# Editing a nanobody against a bacterial acyltransferase

The starting design is a nanobody that sets all three of its binding loops, the CDRs, against bacterial acyl-ACP--UDP-N-acetylglucosamine O-acyltransferase. Every structure and binding outcome here comes from a computational prediction, not from a measurement.

Starting nanobody: QVQLQESGGGLEQPGGSLRLSCATSGVIFVISSMGWYRQAPGKQRELVATFYRTGRTKYADFVEGRFTISRDNAKNTVYLQMNGLRPEDTAVYYCHADELILETGEEAHYWGQGTQVTVSS

Target: MKIHPTAIIDPKAELHETVEVGPYSVIDADVQIGAGTVIETHVRIYSGSRIGKFNRIHHATAIGGPPQNVGWDLNIKSGCIIGDNNVMREYFNMHRSQEEGGHTTIGNGCFLMENVTVSHDSHLGNNVIMVHAAATSGHVDIQDNAFVSGLSAIHQFCTIGENSMIGGCSKIVKDIPPYATADGNPATVIGLNAIGLKRAGFSPEARKKIKDAYKVIYHSNLNISQALKQLAEENDPSPEVQKIRNFFEKSERGVTDHR

Predicted starting complex, target first:
């Protein structure tokens, strides 16, 4: 176990023997860190954090600090869960859940750049990219393979659909549907995440079915209820079309309009 | 500095197997697609298999289920398991990385030096 002498690690912390801890990092009791994870300099890991395998945690990252809500009870016991193979770049910040026994979560294979913030009770799926200074408010869900460009801000309780892209400097105030590109302040849907879908390995056939579904939803002179009924009647077995239908049906905040 | 180093090539009989490895340094696997290409004498370099950053895979039609690409993020290594080898598979096999430059949206392409696979006729 390669631990720099200046690191302060509570003796009750549970670090796998292969974990590396760099200078001036501070790790609380009630922390678990899996094999192969590397913690660089000046990293702060608060009590209640569970961190998986083969993560790279860069300089000045803070994981599991208290929520930013004014008046939040500091005696509430909560934490963060981070999966495997994630990269958290310099000054990444992740707050613990507001709720007793709750967790803010990040899945696997995410790339979270400098000064990104994942606020309390947010849940990131797998392979999420957040570019520098992008931030969630509380209770934000970011689904698999979503791409959040730099300096974008996501309002509380929004869901960012799988394989979607958010343009730089955007303000997200409603749900972003899967496979879409959204941009602006406030953001609107501006089209499909075509390049991202191709780079994610979606076949031309799958991309066409996505396009056709969104033609019904956004470009057919139907309201959302009518569009979803038409898609249901078409009964396309494509997993992508079914995920689009389900996303719109489940949305509580409403889904972002097309420009 | 990005480096890709292939190994595991060699001489094999028809129907045999080889496992190619590509050790990488300087590649950020979580934002990169990894792939294998091949080039036979007098032919253009052609895609063999791709492992997208999302875990999806794609194979050229000529693979016909015989090859499997995989990735070990912990070891920064990409593999190509080659079964059912045929003389037509004789080529230099190249490891390839397609890394997204997040600041510009541009793509950076990196290539290894290649490893020779020879399947006797």
């Amino acid at each position: 176990m390669k631990i720099h002498p200046t690191a302060i690690i509570d003796p009750k912390a549970e670090l796998h023997e292969t974990v590396e801890v760099g200078p001036y990092s501070v790790i609380d009791a009630d922390v678990q860190i899996g094999a192969g994870t590397v913690i660089e300099t000046h990293v702060r890991i608060y009590s209640g954090s569970r961190i998986g395998k083969f993560n790279r945690i860069h300089h000045a990252t803070a994981i599991g600090g208290p929520p930013q809500n004014v008046g939040w009870d500091l005696n509430i016991k909560s934490g963060c869960i981070i999966g495997d193979n994630n990269v958290m770049r310099e000054y990444f910040n992740m707050h613990r859940s507001q709720e007793e026994g709750g967790h803010t979560t990040i899945g696997n294979g995410c790339f979270l750049m400098e000064n990104v913030t994942v606020s309390h009770d947010s849940h990131l799926g797998n392979n999420v990219i957040m570019v520098h200074a992008a931030a969630t408010s509380g209770h934000v869900d970011i689904q698999d393979n979503a791409f959040v460009s730099g300096l974008s801000a996501i309002h509380q309780f929004c869901t960012i659909g799988e394989n979607s892209m958010i343009g730089g400097c955007s303000k997200i105030v409603k749900d972003i549907p899967p496979y879409a590109t959204a941009d602006g302040n406030p953001a609107t849907v501006i089209g499909l995440n075509a390049i991202g879908l191709k780079r994610a390995g979606f076949s031309p056939e799958a991309r066409k079915k996505i396009k056709d579904a969104y033609k019904v939803i956004y470009h057919s002179n139907l309201n959302i209820s009518q569009a979803l009924k038409q898609l249901a009647e078409e009964n396309d077995p494509s997993p992508e079309v079914q995920k689009i239908r389900n996303f719109f049906e489940k949305s509580e905040r409403g889904v972002t309009d097309h420009r | 500095q990005v480096q890709l180093q292939e190994s595991g090539g060699g001489l094999e009989q028809p129907g045999g197997s080889l496992r190619l490895s590509c050790a990488t340094s300087g590649v950020i696997f979580v934002i990169s697609s990894m792939g294998w290409y091949r080039q036979a004498p007098g032919k253009q370099r052609e895609l063999v298999a791709t492992f997208y950053r999302t875990g999806r895979t794609k194979y050229a039609d000529f693979v016909e289920g015989r090859f499997t690409i995989s990735r070990d993020n912990a070891k920064n290594t990409v593999y190509l398991q080659m079964n059912g080898l045929r003389p037509e598979d004789t080529a230099v096999y190249y490891c390839h990385a397609d890394e997204l430059i997040l600041e510009t949206g541009e793509e950076a392409h990196y290539w290894g030096q290649g490893t020779q696979v020879t399947v006797s006729s």

Residues are numbered sequentially along each chain, not by an antibody scheme. In CDR1, Ile28, Val30 and Ile31 gather around target Phe111. In CDR2, Tyr52, Thr54 and Arg56 cover the target stretch from Arg199 to Phe202, while Arg53 hydrogen-bonds to the backbone of target Asn127. In CDR3, Leu102 rests on a hydrophobic patch, and Asp98 and Glu107 form salt bridges with target Arg199.

Each step edits the best nanobody so far, called the template, and is compared with it.

## 1. V30L and R53M

Binder Val30 touches target Phe111, and binder Arg53 lies against target Ile129 while bonding to the Asn127 backbone. What do V30L and R53M do?

The pair comes out far behind in the prediction. Leu30 adds target Val87 and Gly109, but Met53 only grazes the surface. Methionine cannot replace arginine's hydrogen bond, a plausible cost, although either edit could be responsible.

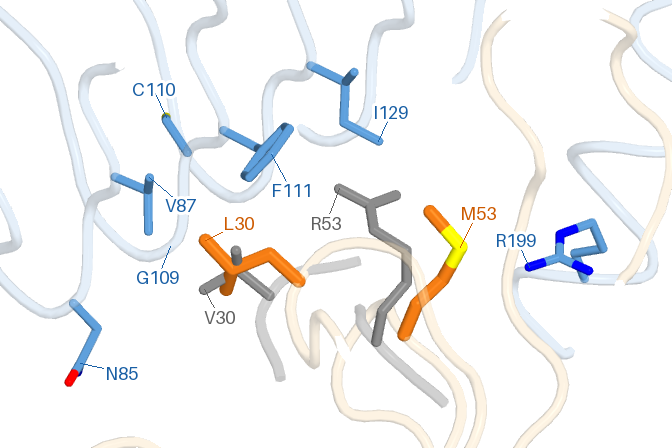
V30L and R53M near target Val87, Phe111 and Ile129, with old side chains gray, new ones orange and target residues blue. Here and below, any dashes link polar atoms that lie close in one sampled model; the text follows the consensus of the predictions, so the two can differ.

## 2. T54V and R56Y

Binder Thr54 touches target Asn145 and hydrogen-bonds to the Ala200 backbone, while binder Arg56 covers target Gly201 and Phe202. How do T54V and R56Y fare?

They are far inferior by the score, and the nanobody is no longer placed reliably. Valine keeps threonine's shape without its hydroxyl, which may matter, but arginine's charge disappears at the same time.

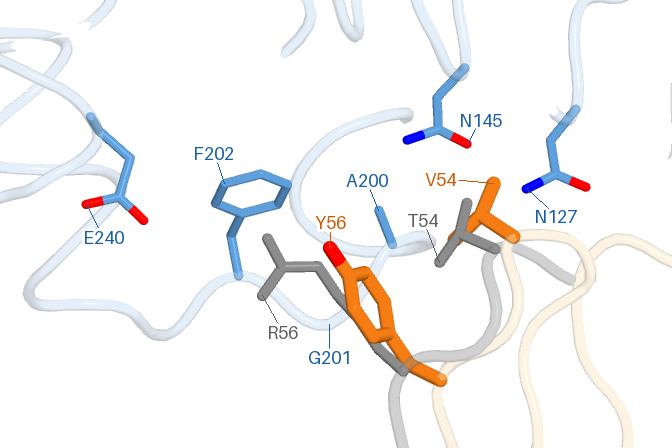
T54V and R56Y beside target Asn145, Ala200, Gly201 and Phe202.

## 3. V30L, I31R, Y52G and D98N

Binder Val30 and Ile31 touch target Phe111, binder Tyr52 spans target Arg199 to Gly201, and binder Asp98 pairs with that arginine. What follows from V30L, I31R, Y52G and D98N?

The design falls far behind in the prediction, with no dependable pose. Putting a charge beside a hydrophobic ring, removing an aromatic side chain and neutralizing a salt bridge could each contribute.

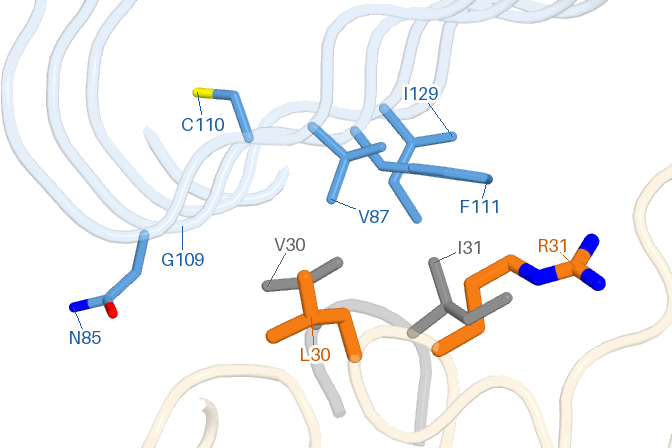
V30L and I31R near target Val87, Phe111 and Ile129.

## 4. L102P

Binder Leu102 sits on target Phe111, Met113, Ile129 and Phe147. What happens with L102P alone?

It comes out ahead in the prediction and becomes the template. Pro102 keeps only Phe111 and Met113, and binder Asp98 loses its salt bridge. However, binder Glu103 now reaches target Met113, and the backbone of binder Gly105 hydrogen-bonds to target Arg199. Proline restricts the backbone, so it may favor a loop shape that positions its neighbors better.

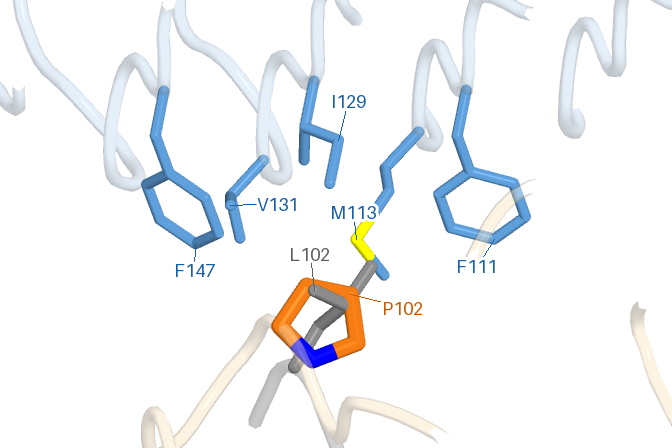
L102P with target Phe111, Met113, Ile129 and Phe147.

## 5. T54S and E103Y

Binder Thr54 meets target Asn145 and Ala200, and binder Glu103 leans on target Met113. Where do T54S and E103Y leave the design?

By the score, it is inferior to the template. Ser54 keeps the hydrogen bond to Ala200 but leaves Asn145. Tyr103 adds target His132 and a hydrogen bond to target Glu114, while binder Ile28 slips off target Phe111. These mixed changes do not clearly explain the decline.

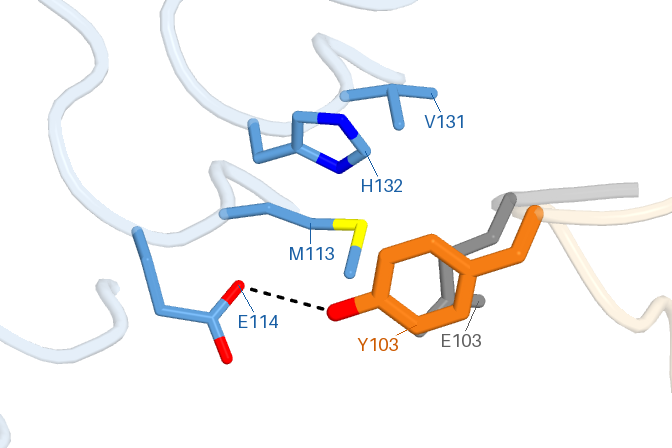
E103Y beside target Met113, Glu114 and His132.

## 6. T54R and R56F

In the template, binder Thr54 and Arg56 both hydrogen-bond to the backbone of target Ala200. What is the effect of T54R and R56F?

The variant lands far behind in the prediction, and its placement is uncertain. Arginine may be too long for threonine's spot, and a phenylalanine side chain cannot supply the bond that Arg56 makes.

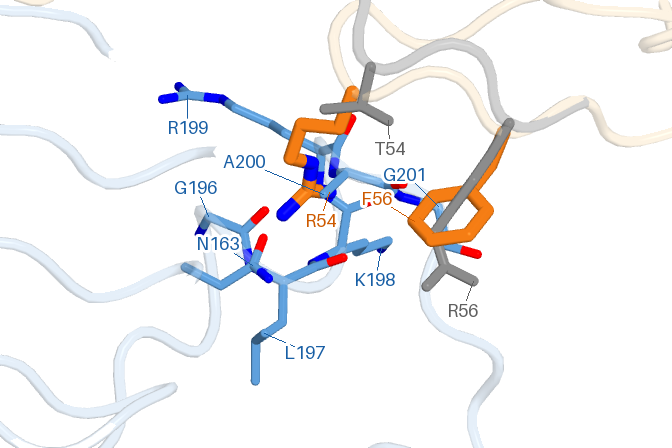
T54R and R56F, laid onto the template's pose, near target Arg199, Ala200 and Gly201.

## 7. V30G, Y52T, P102K and E103T

Binder Val30, Pro102 and Glu103 cover the area around target Phe111 and Met113, and binder Tyr52 lies along target Arg199 to Gly201. How does the design respond to V30G, Y52T, P102K and E103T?

It is far inferior by the score, and no trustworthy pose emerges. The edits shrink side chains on both patches and bring a charge to hydrophobic surface, so several causes are plausible.

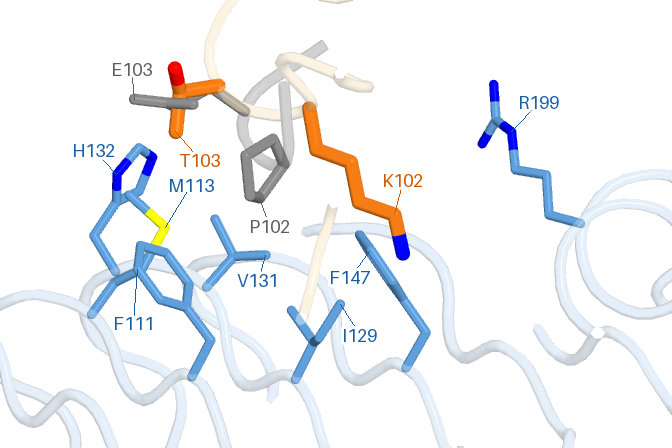
P102K and E103T, laid onto the template's pose, near target Phe111, Met113 and His132.

## 8. I31L and Y52W

Binder Ile31 contacts target Phe111 and Ile129, while binder Tyr52 covers target Arg199 to Gly201. What comes of I31L and Y52W?

The prediction puts them about level with the template, which stays. Leu31 keeps the same partners, as does Trp52, which adds a hydrogen bond to the Arg199 backbone. Preserving aliphatic and aromatic character seems to preserve the fit here, without an evident net gain.

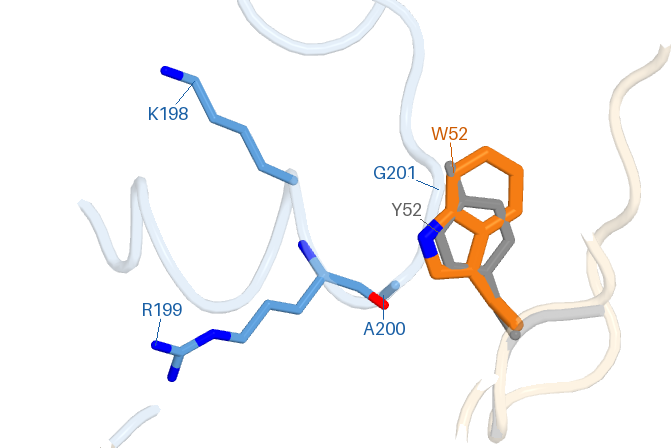
Y52W alongside target Lys198, Arg199, Ala200 and Gly201.

## 9. I28M, V30I, P102Q and G105V

Binder Ile28, Val30 and Pro102 all touch target Phe111, and binder Gly105 bonds through its backbone to target Arg199. How do I28M, V30I, P102Q and G105V compare?

Together they come out far behind in the prediction. Met28 and Ile30 retain their contacts, but Gln102 merely brushes target Phe147, Val105 trades the hydrogen bond for contact with target Ile195, and binder Glu103 leaves target Met113. The losses cluster in CDR3, suggesting that this loop is disturbed.

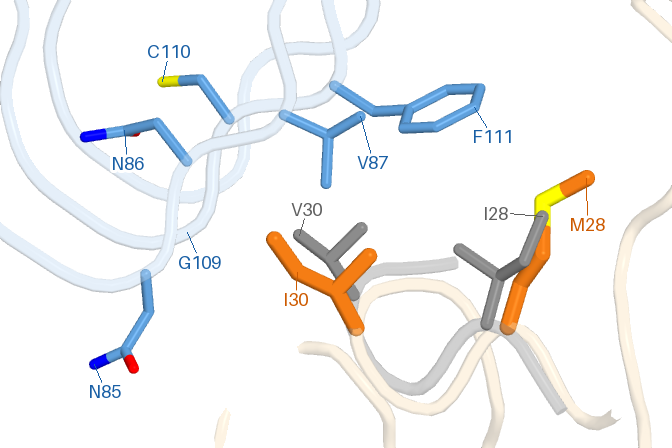
V30I and I28M near target Val87, Gly109 and Phe111.

## 10. I28V and T54M

Binder Ile28 rests on target Phe111, and binder Thr54 bonds to the target's Ala200 backbone. What do I28V and T54M bring?

The result is inferior by the score. Val28 still touches Phe111, Met54 spreads over target Asn127, Asn145 and Ala200, and binder Arg53 gains a hydrogen bond to Asn145. The bond from position 54 to Ala200 is gone, which may outweigh these gains, though I28V could share the blame.

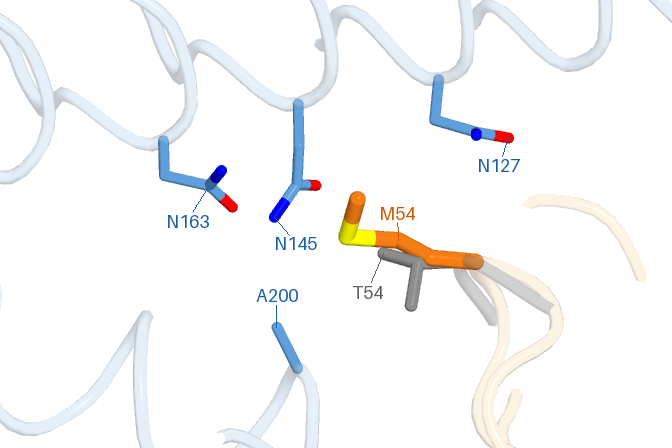
T54M among target Asn127, Asn145 and Ala200.

## 11. E103K

Binder Glu103 lies against target Met113. What does reversing its charge with E103K do?

The score is essentially unchanged, and the edit is not kept. Lys103 holds Met113, adds target His132 and forms a salt bridge with target Glu114. The cost of taking charged groups out of water may offset their attraction.

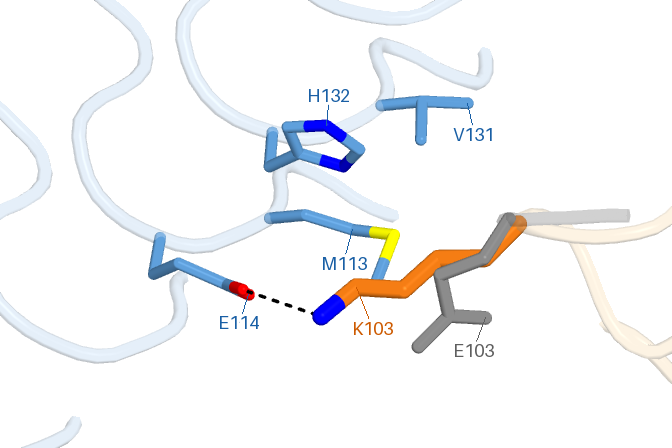
E103K with target Met113, Glu114 and His132.

## 12. Y52F and L100Y

Binder Tyr52 spans target Arg199 to Gly201, and binder Leu100 touches target Phe147. How do Y52F and L100Y turn out?

This design finishes far behind in the prediction. Phe52 keeps tyrosine's contacts, whereas Tyr100 moves to target Ile195 and Arg199. Binder Arg56 and Asp98 gain salt bridges with target Glu240 and Arg199, but binder Val30, Pro102 and Glu103 lose target Gly109, Phe111 and Met113, respectively. The bulkier residue at 100 may pull the nanobody off the hydrophobic patch.

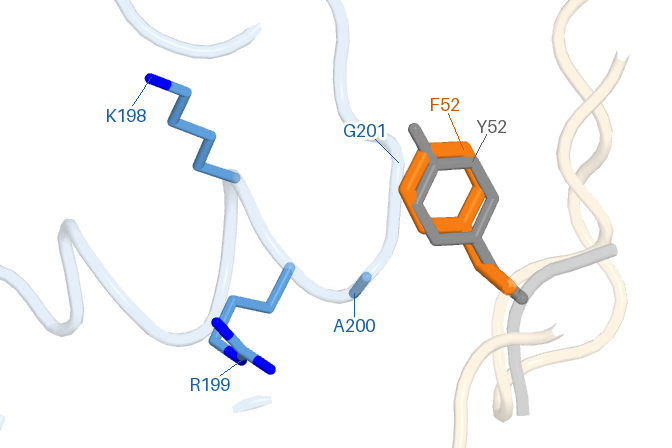
Y52F next to target Arg199, Ala200 and Gly201.

## 13. I31V, Y52N, L100V and E107D

Binder Ile31 and Leu100 touch the hydrophobic patch, while binder Tyr52 and Glu107 engage target Arg199, the latter through a salt bridge. What results from I31V, Y52N, L100V and E107D?

The combination is far inferior by the score and has no reliable placement. Every edit shortens a side chain, so several contacts may fall out of reach at once.

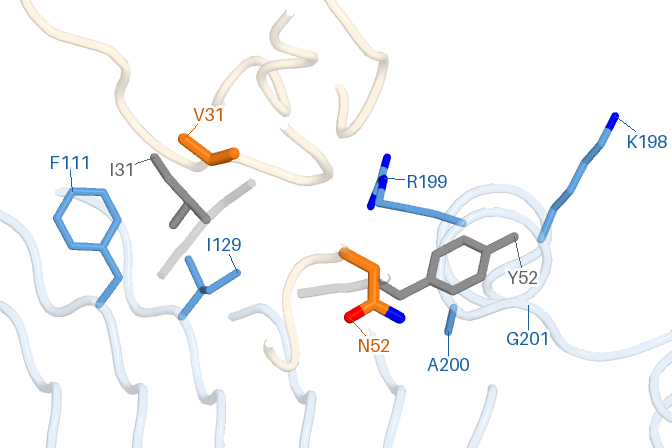
Y52N and I31V with target Phe111, Ile129 and Arg199 to Gly201.

## 14. I28T and T54S

Binder Ile28 touches target Phe111, and binder Thr54 meets target Asn145 and Ala200. What happens when I28T accompanies T54S?

The pair is superior by the score, and both edits enter the template. Thr28 only skims the target, while Ser54 keeps the Ala200 hydrogen bond. Binder Arg53 gains a bond to the backbone of target Gly109, and binder Arg56 pairs with target Glu240. Binder Val30 shifts from target Gly109 to Ile129, as binder Ile31 and Leu100 release target Phe111 and Phe147.

Smaller side chains may let the nanobody settle differently. T54S also appears in step 5, which comes out behind, so the accompanying edit matters.

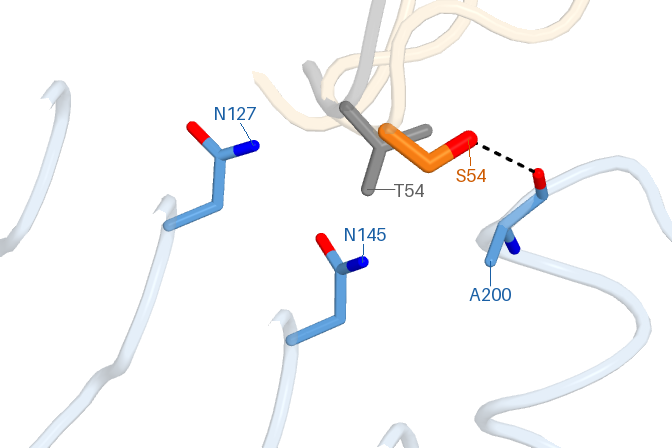
T54S near target Asn127, Asn145 and Ala200.

## 15. F29Y, S32I, Y52F and I101N

Binder Phe29 grazes target Phe111, binder Ser32 and Tyr52 touch target Arg199, and binder Ile101 has no consistent partner. What do F29Y, S32I, Y52F and I101N change?

They come out ahead in the prediction, and all are carried forward. Tyr29 lightly touches target Phe111 and Met113, Ile32 and Phe52 keep their predecessors' partners, and Asn101 remains free. The contacts do not explain the gain. Isoleucine may cover the aliphatic part of Arg199 better, but no single edit can be credited.

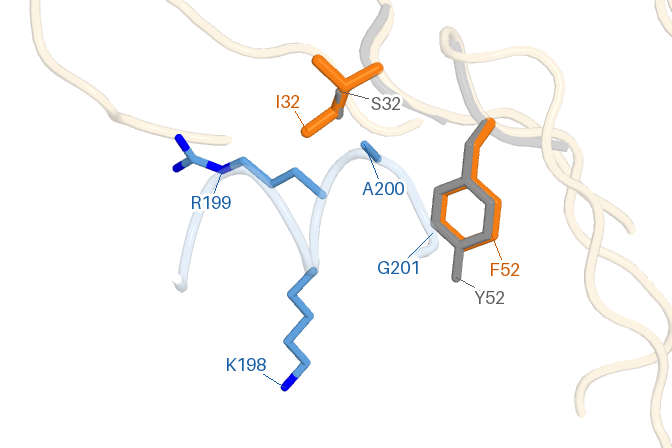
Y52F and S32I beside target Lys198 to Gly201.

## 16. V30N

Binder Val30 now sits against target Phe111 and Ile129. How does V30N fare?

On its own, it is far inferior by the score. Asn30 keeps Phe111 but loses Ile129, while binder Tyr29 settles onto target His58, Arg89 and Phe111. A polar amide probably suits this hydrophobic spot poorly, and the neighbor's new contacts do not compensate.

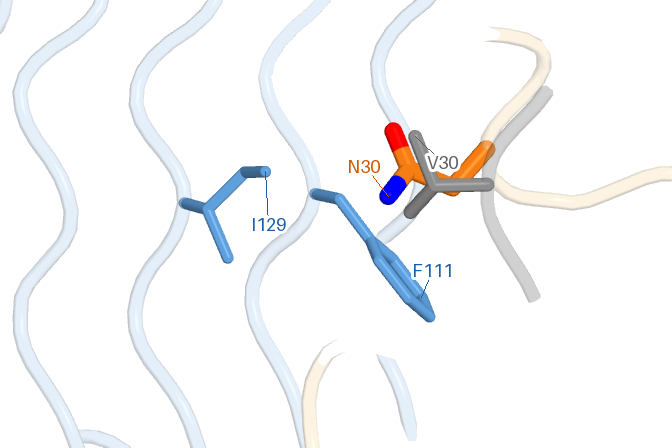
V30N with target Phe111 and Ile129.

## 17. P102F

Binder Pro102 now contacts target Phe111, Met113, Ile129 and Phe147. What does P102F do there?

It comes out behind in the prediction. Phe102 keeps all those partners except Ile129, and binder Val30, Leu100 and Glu103 lose target Ile129, Arg199 and His132, respectively. Hydrophobicity alone seems insufficient, and proline's compact, constrained ring probably helps the surrounding residues fit.

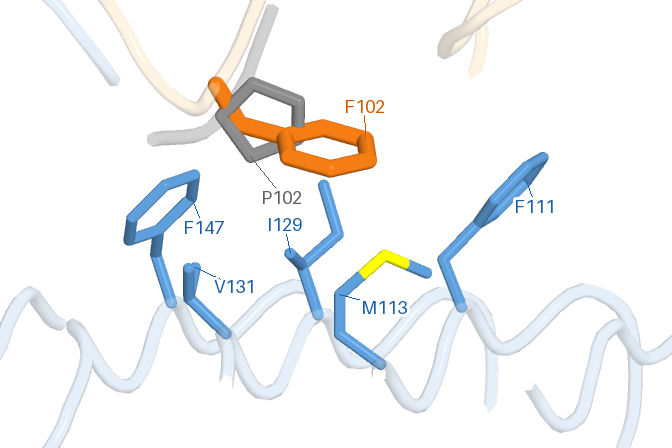
P102F among target Phe111, Met113, Ile129 and Phe147.

## What this target wants from a binder

The best design is the template from step 15, which comes out far ahead of the start in the prediction. It carries I28T, F29Y, S32I, Y52F, T54S, I101N and L102P.

Final nanobody: QVQLQESGGGLEQPGGSLRLSCATSGVTYVIISMGWYRQAPGKQRELVATFFRSGRTKYADFVEGRFTISRDNAKNTVYLQMNGLRPEDTAVYYCHADELNPETGEEAHYWGQGTQVTVSS

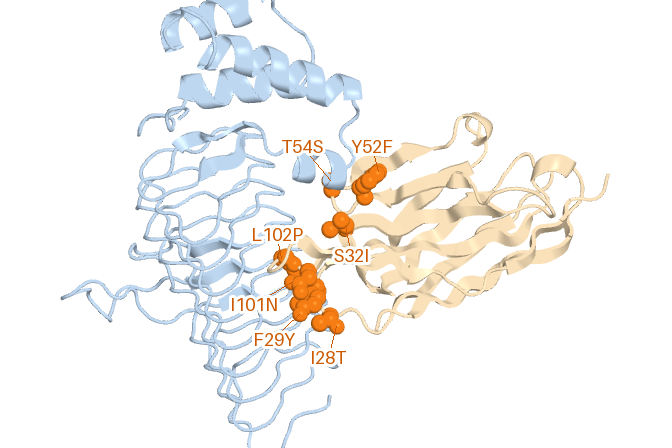
The whole final complex, with the target pale blue, the binder pale orange and side chains that differ from the start as orange spheres.

On the target's hydrophobic patch of Phe111, Met113, Ile129 and Phe147, the predictions favor compact nonpolar side chains, namely binder Val30 and Pro102. Single edits support both choices, making them the firmest lessons.

Along target Arg199 to Phe202, the favored binder has an aromatic ring at 52, a small hydroxyl side chain at 54 and arginine at 56. Binder Ile32, Leu100, Glu107 and the Gly105 backbone surround target Arg199, combining nonpolar cover with a salt bridge and a hydrogen bond. Binder Arg53 bonds to the target backbone at Gly109 and Asn127. These preferences rest on contacts and combined edits, so they are less certain.

The predictions argue against asparagine at binder position 30 and phenylalanine at 102 and, more tentatively, against bulk at 54 or 100 and replacing the CDR2 arginines. They favor keeping both patches covered over adding hydrogen bonds or salt bridges, which do not by themselves assure stronger predicted binding.